Q: What is the target, and where does the binder sit?

A: It is the Mll5951 protein from Alphaproteobacteria. The site spans a helix, a strand and neighbouring loops, mixing hydrophobic and charged side chains.

Q: Here is the target sequence: MIETLESNHPSAYSLTMPFARKLILHVPVSDETLLDGFVEQCLNDGVSLVAVVGPGCARVEDIIDEIVVGDGSDETRFISTTSHPDEPFEDVLNMARAWEFERGDPVEEVRL

And here is the starting minibinder, 91 residues long: MLIEELEFSAKSKDGSKTYRASQSVEKDEESGKYLVTIIITDEDGNELEYEEEFYSEKIALTFIDLLEARAKKNASFVLSKLEEKIELRNQ

Predicted starting complex, target first:
């Protein structure tokens, strides 16, 4: 009868591996209801930047901003976000690499 | 050629510390790249300078706007990064 919590887990990739500090999120996302959990994981993992690329990226960026802010009472909840509907991926990658004065931190690409 | 220049100041959460920031975007006409320069100065005169190059004007302008928004949102974070960089430089 006892089933471990791990039977409800996504793969280990989704729960036990922290995100890099700088992310590029590709849109379209498969299911926008995943964005709440994505943002909370980003906050828990110390993500400092989410750059959104692909069609409709500005809308997805706005949704992420709203989730990060929540009710506005917790100033420790902060992730910088951008969206790039028309820019070459290489330019976006270069920006993410430079973010927060720390070129040594890796940039991770995410697809939901 | 100077494209954009921003100056602002921000305070820590409790208002006890402040810093000033100067940010600029210049186009290097020879290379065609965009140089972003950021200078952060605390009340004691400690200064941190960063330079970054980008291939597009839009990216460079996004970068400085994003840094300004970050600084105004969480000045204590920016001050801690300044202190960290100063400590590393003094090693």

How much is known about their interaction?

A: The structures and binding effects, however plausible, are all computed rather than measured. Each candidate is compared with the baseline, the best design so far.

Q: Binder T62 touches target T82, F63 rests on target A98 and W99, and R70 meets target F78, W99 and E100. Predicted gain, loss or no change from T62S, F63R and R70F?

A: A large loss, with no reliable pose. Putting charge on a hydrophobic patch and removing the salt bridge to E100 may both hurt.

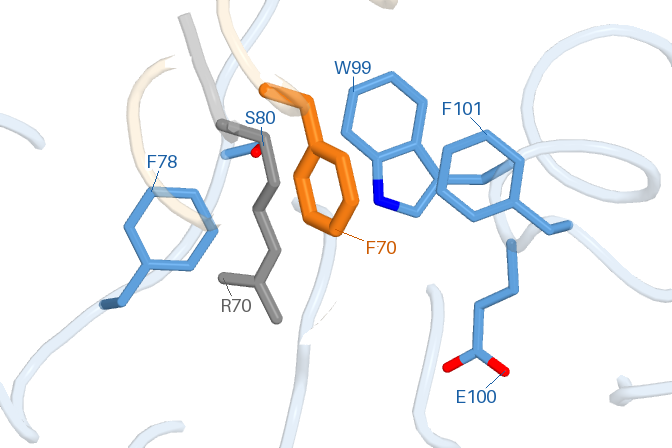
R70F, with the old side chain gray, the new one orange, and target residues including F78, W99 and E100 blue. Dashes in these pictures mark polar contacts in a single prediction; the discussion ignores those that don't recur across predictions.

Q: Binder Y55 grazes target D91 and N94. Up, down or flat: how does Y55N affect predicted binding?

A: Up, so it enters the baseline. N55 sits against D91 and hydrogen-bonds to it, though binder L67 loses target F101. The short amide probably suits that carboxylate better than a bulky ring.

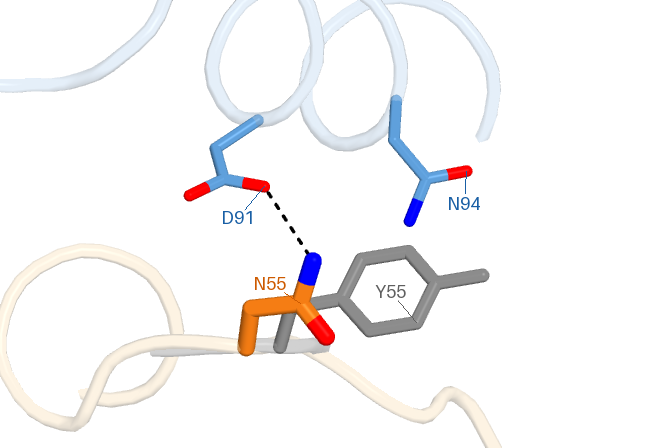
Y55N beside target D91 and N94.

Q: Binder E52 touches target A98 and pairs with target R103, N55 bonds to target D91, and F63 covers target A98 and W99. What is expected of E52S, N55A and F63K?

A: Likely much impaired, with no dependable pose. Together they remove a salt bridge, the new hydrogen bond and aromatic packing, so the blame cannot be divided.

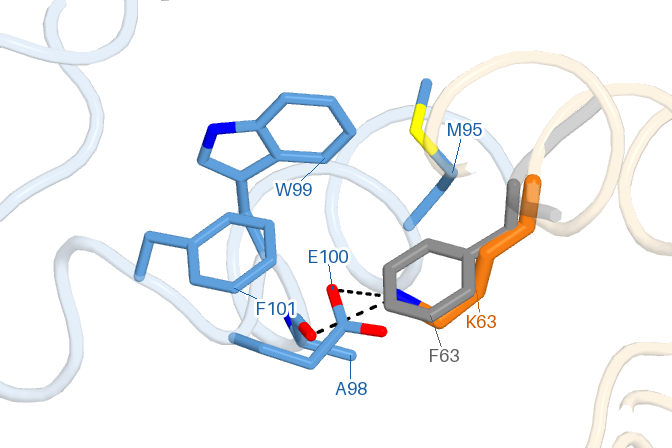
F63K near target M95, A98 and W99.

Q: Binder S56 brushes target E87, while F63 lies on that hydrophobic patch. Say we introduce S56K and F63T: gain, loss or no real change?

A: A large predicted loss, and the binder's placement is uncertain. Threonine may be too small and polar to replace the ring, though S56K could contribute.

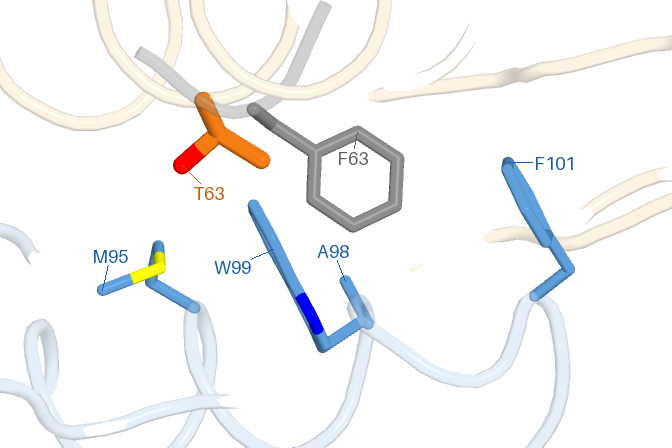
F63T facing target M95, A98 and W99.

Q: How is modelled binding affected by E52M and F63L? Both original residues touch target A98, with E52 also reaching target R103 and F63 target W99.

A: Negatively. M52 keeps A98 without the salt bridge, and L63 trades A98 and W99 for target M95. Leucine perhaps fills the patch less well. New contacts from binder K58 to target E87, and L67 to target W99 and F101, do not compensate.

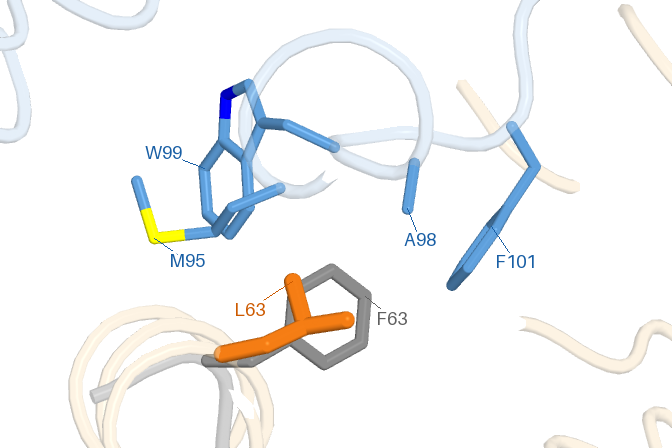
F63L with target M95, A98 and W99.

Q: Binder K58 touches target E87, F77 touches target E100, and E84 has no stable partner. Is the K58M, F77L and E84L candidate predicted to bind more tightly?

A: No, far more weakly. Losing the F77 ring may matter, but without a trustworthy pose the cause stays open.

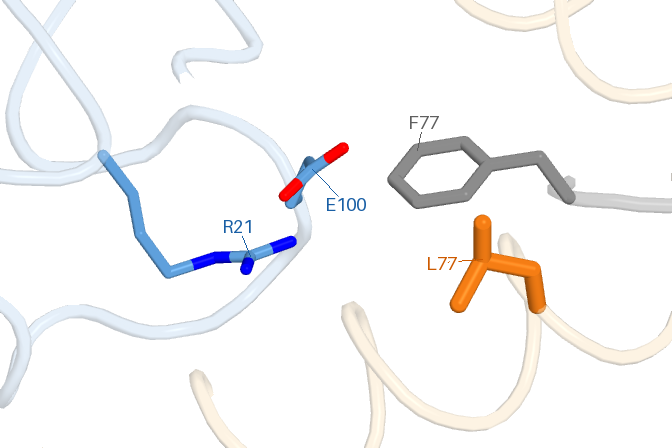
F77L laid onto the earlier design's pose, near target R21 and E100.

Q: Binder R70 lies against target F78 and W99, pairs with E100 and bonds to the S48 backbone. Binder L82 lacks a lasting contact. Gain, loss or no change from R70K and L82M?

A: A predicted gain, and both are kept. K70 gives up S48 and W99 but retains F78 and the salt bridge, now also leaning on E100. Binder S56 hydrogen-bonds to target E87, E52 reaches target F101 and F63 adds target M95, while K58 slips from E87. The slimmer cation may let the interface settle, though its effect is not isolated.

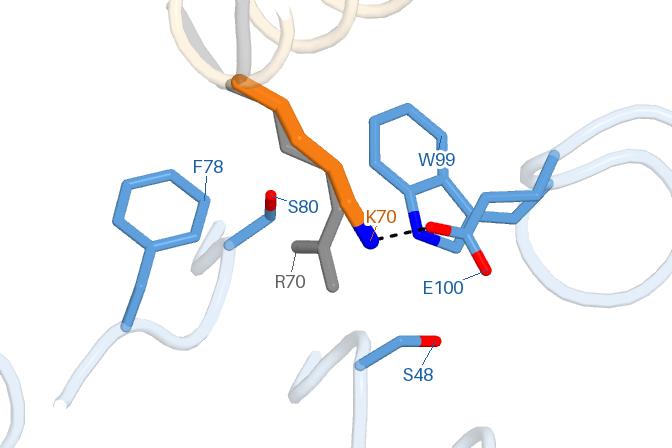
R70K among target S48, F78, W99 and E100.

Q: Binder strand residues F8, E26 and K27 make no persistent target contact. Up, down or flat for F8Y, E26D and K27F?

A: Up in the prediction, and all carry forward, still without engaging the target. Binder K70 gains target W99, while the recent contacts of E52 and F63 with target F101 and M95 disappear. These shifts do not explain the improvement.

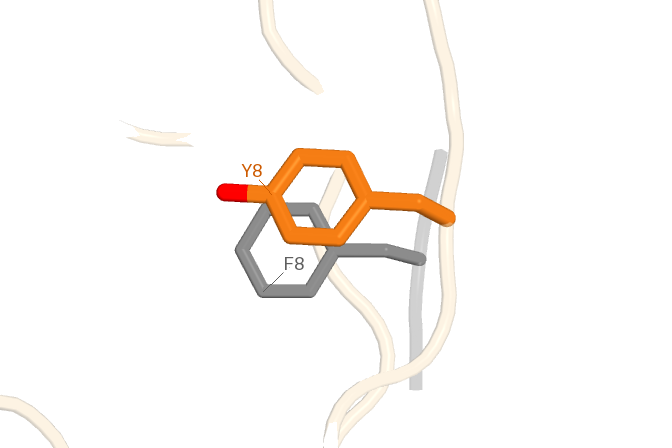
F8Y, with no target residue close enough to draw.

Q: Binder K70 touches target F78 and W99 and pairs with E100, near the like-charged target R21. Binder F77 covers target E100 and F101. What is the expected outcome of K70E and F77L?

A: Likely severely impaired. E70 keeps the aromatic neighbours and bonds to target S80 but loses the salt bridge, and L77 only skims F78. Binder K81 also loses its pairing with target E102. Charge reversal and ring removal are both plausible causes.

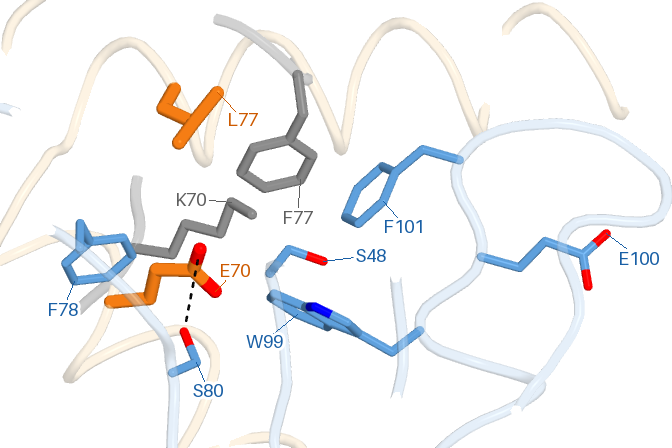
K70E and F77L with target F78, S80, W99, E100 and F101.

Q: Say we make S24T, F77L and E84K, where only binder F77 steadily touches the target, at E100 and F101. Gain, loss or no real change?

A: A large computed loss. None of the new residues holds a target contact, and binder N55 sits less snugly on target D91. F77L recurs in weakened candidates, suggesting that leucine lacks the ring's reach.

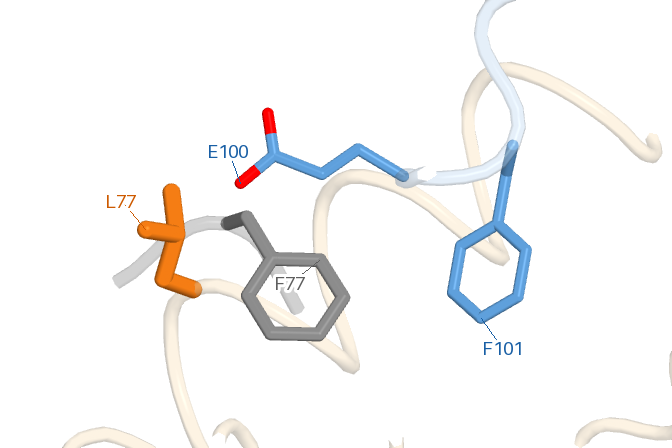
F77L beside target E100 and F101.

Q: Binder A69, in the first helix, just reaches target F78, while L6 and N74 have no regular partners. How is binding affected by L6I, A69I and N74D?

A: Positively, by prediction, and all join the baseline. I69 now rests against F78, while I6 and D74 remain unengaged. Binder I40 gains target F101 and F63 regains target M95, though K70 leaves target W99. Better hydrophobic cover of F78 is a plausible reason, but the substitutions come together.

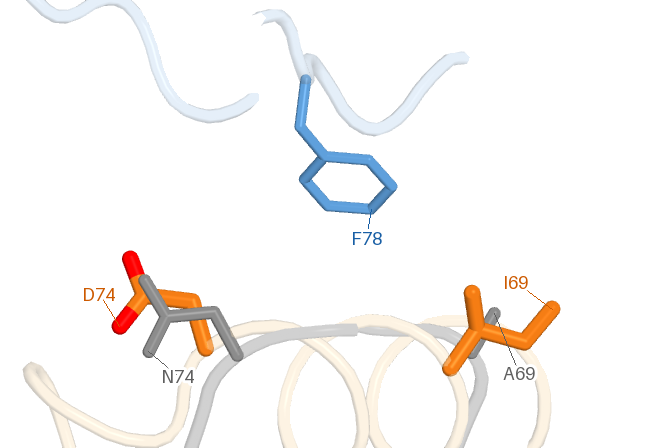
A69I and N74D with target F78.

Q: Binder E53 bonds through its backbone to target N94. K73 touches target F78 and bonds to the target's E75 backbone, and F77 covers target E100 and F101. Do E53Q, K73A and F77Y tighten binding?

A: No, predicted binding is weaker. Q53 preserves the backbone bond, but A73 keeps only F78 and Y77 only E100. The missing E75 and F101 contacts could account for it.

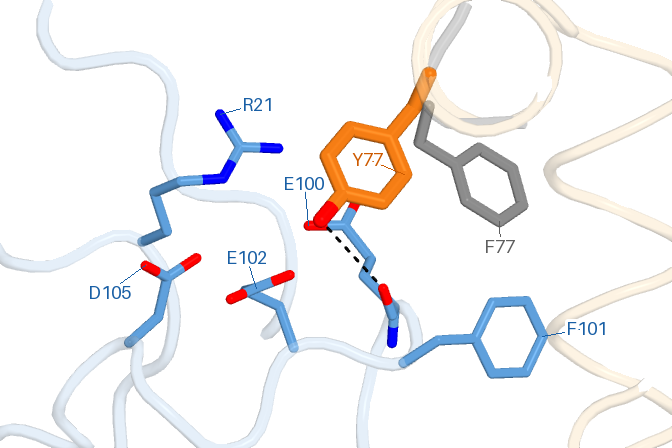
F77Y near target E100, F101 and E102.

Q: Binder K58 now lightly brushes target S83, P85 and E87. Gain, loss or no change from K58H?

A: No real change is predicted, so K58 stays. H58 nestles against E87 with a hydrogen bond, and binder I59 reaches target H84. Added contacts here apparently bring little net benefit.

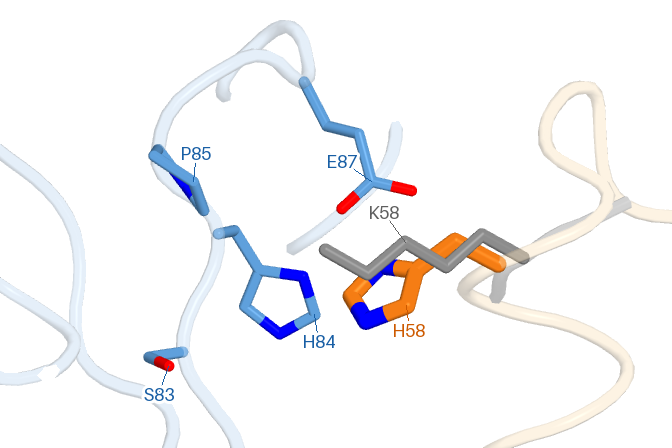
K58H alongside target S83, H84, P85 and E87.

Q: Binder I40 touches target F101, and I59 lies on target E87, D91 and M95. Up, down or flat with I40L and I59V?

A: Sharply down in the prediction. L40 loses F101, while V59 keeps its partners and adds a backbone hydrogen bond to E87. Binder S56 loses its own bond to E87. Exact side-chain shape may matter, though the contacts hardly explain so large a drop.

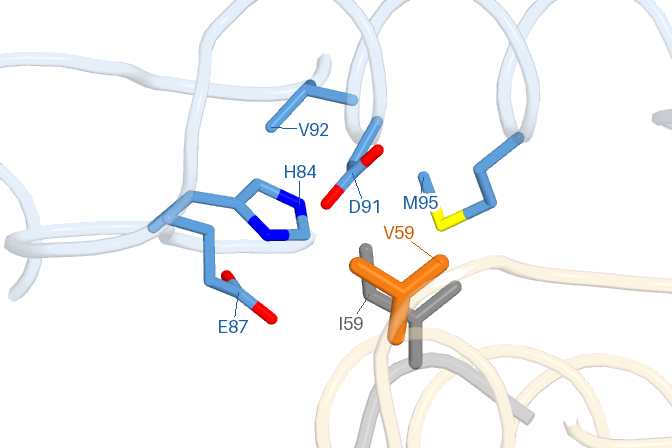
I59V against target E87, D91 and M95.

Q: Binder F54 touches target M95 and A98, N55 bonds to target D91, and I59 meets target E87, D91 and M95. What is expected of F54Y, N55E and I59Y?

A: Likely far worse than the baseline, with no convincing pose. The tyrosines may crowd the target helix, and glutamate may repel D91.

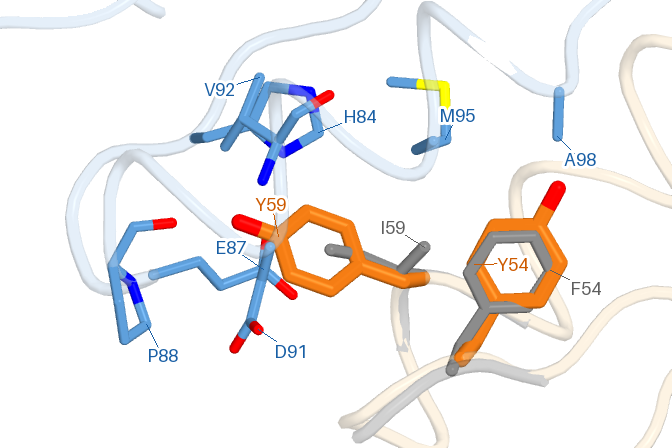
I59Y and F54Y laid onto the earlier design's pose, near target E87, D91, M95 and A98.

Q: Binder L67 touches target W99 and F101. I69 and K70 meet target F78, with K70 also pairing with target E100. Say we introduce L67D, I69L and K70E: gain, loss or no real change?

A: A large predicted loss. L69 keeps F78, but D67 scarcely reaches W99, and E70, though touching W99, sits near the like-charged E100. Acids probably suit this aromatic, acidic surface poorly.

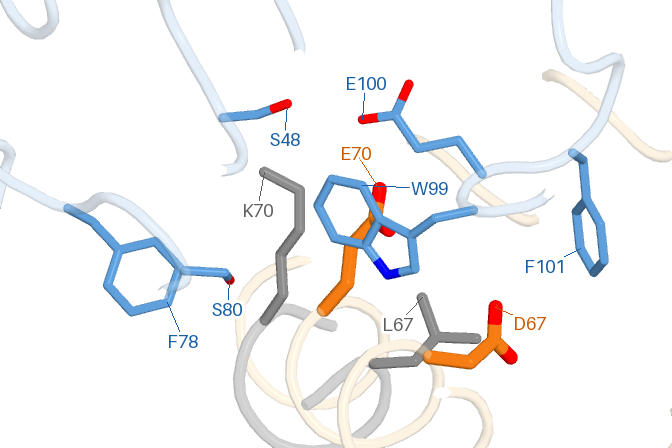
K70E and L67D facing target F78, W99, E100 and F101.

Q: Binder E52 touches target A98 and forms a salt bridge with target R103. How is modelled binding affected by E52H?

A: It isn't, really, and E52 stays. H52 retains A98 without the bridge, which therefore seems dispensable. That hints that F63L is the costlier half of its pairing with E52M.

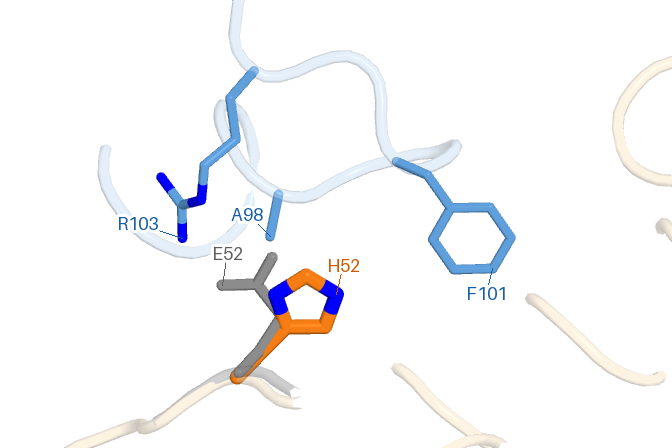
E52H near target A98, F101 and R103.

Q: Binder K73 engages target E75 and F78. K81, in the second helix, lies along target F101 and E102, bonding to the former's backbone and pairing with the latter. Do K73A and K81Y give tighter binding?

A: No, computed binding is much weaker. A73 only grazes F78, Y81 keeps just the F101 packing, and binder F63 loses target M95. The lysines' reach and polar bonds probably help secure these target loops.

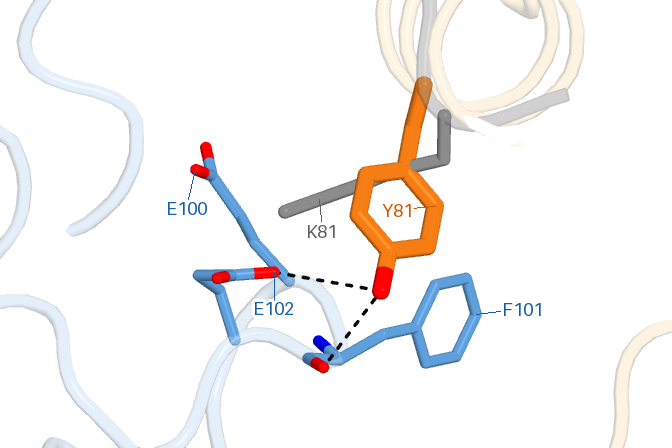
K81Y near target E100, F101 and E102, with the old binder laid onto the new pose.

Q: Which design comes out best overall?

A: The one carrying L6I, F8Y, E26D, K27F, Y55N, A69I, R70K, N74D and L82M. It is predicted to bind far better than the start, with a confidently modelled interface.

Its sequence is: MLIEEIEYSAKSKDGSKTYRASQSVDFDEESGKYLVTIIITDEDGNELEYEEEFNSEKIALTFIDLLEIKAKKDASFVLSKMEEKIELRNQ

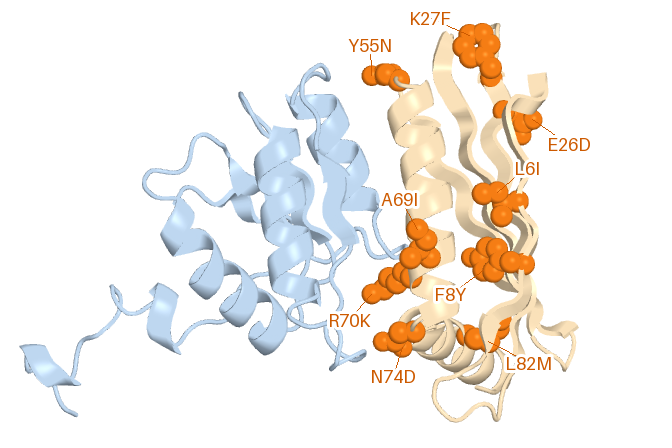
The final complex, with the target pale blue, the binder pale orange and side chains that differ from the start as orange spheres.

Q: What does this target want from a binder?

A: The predictions favor a hydrophobic centre: binder F54, I59 and F63 over target M95 and A98, and F63, L66 and L67 against target W99. Binder I38, I40, Y50 and F77 gather around target F101, and I69 covers target F78.

Around that centre, they favor asparagine at binder position 55 for target D91, and lysines at 70, 73 and 81 for target E100, the E75 backbone and E102 respectively. Binder positions 52 and 58 tolerate histidine.

They disfavor replacing binder F63 or F77, putting acids at 55, 67 or 70, reshaping I40 and I59, and removing K73 and K81. Those warnings come from combined substitutions, so each is less certain than the predicted benefit of Y55N, which appears on its own.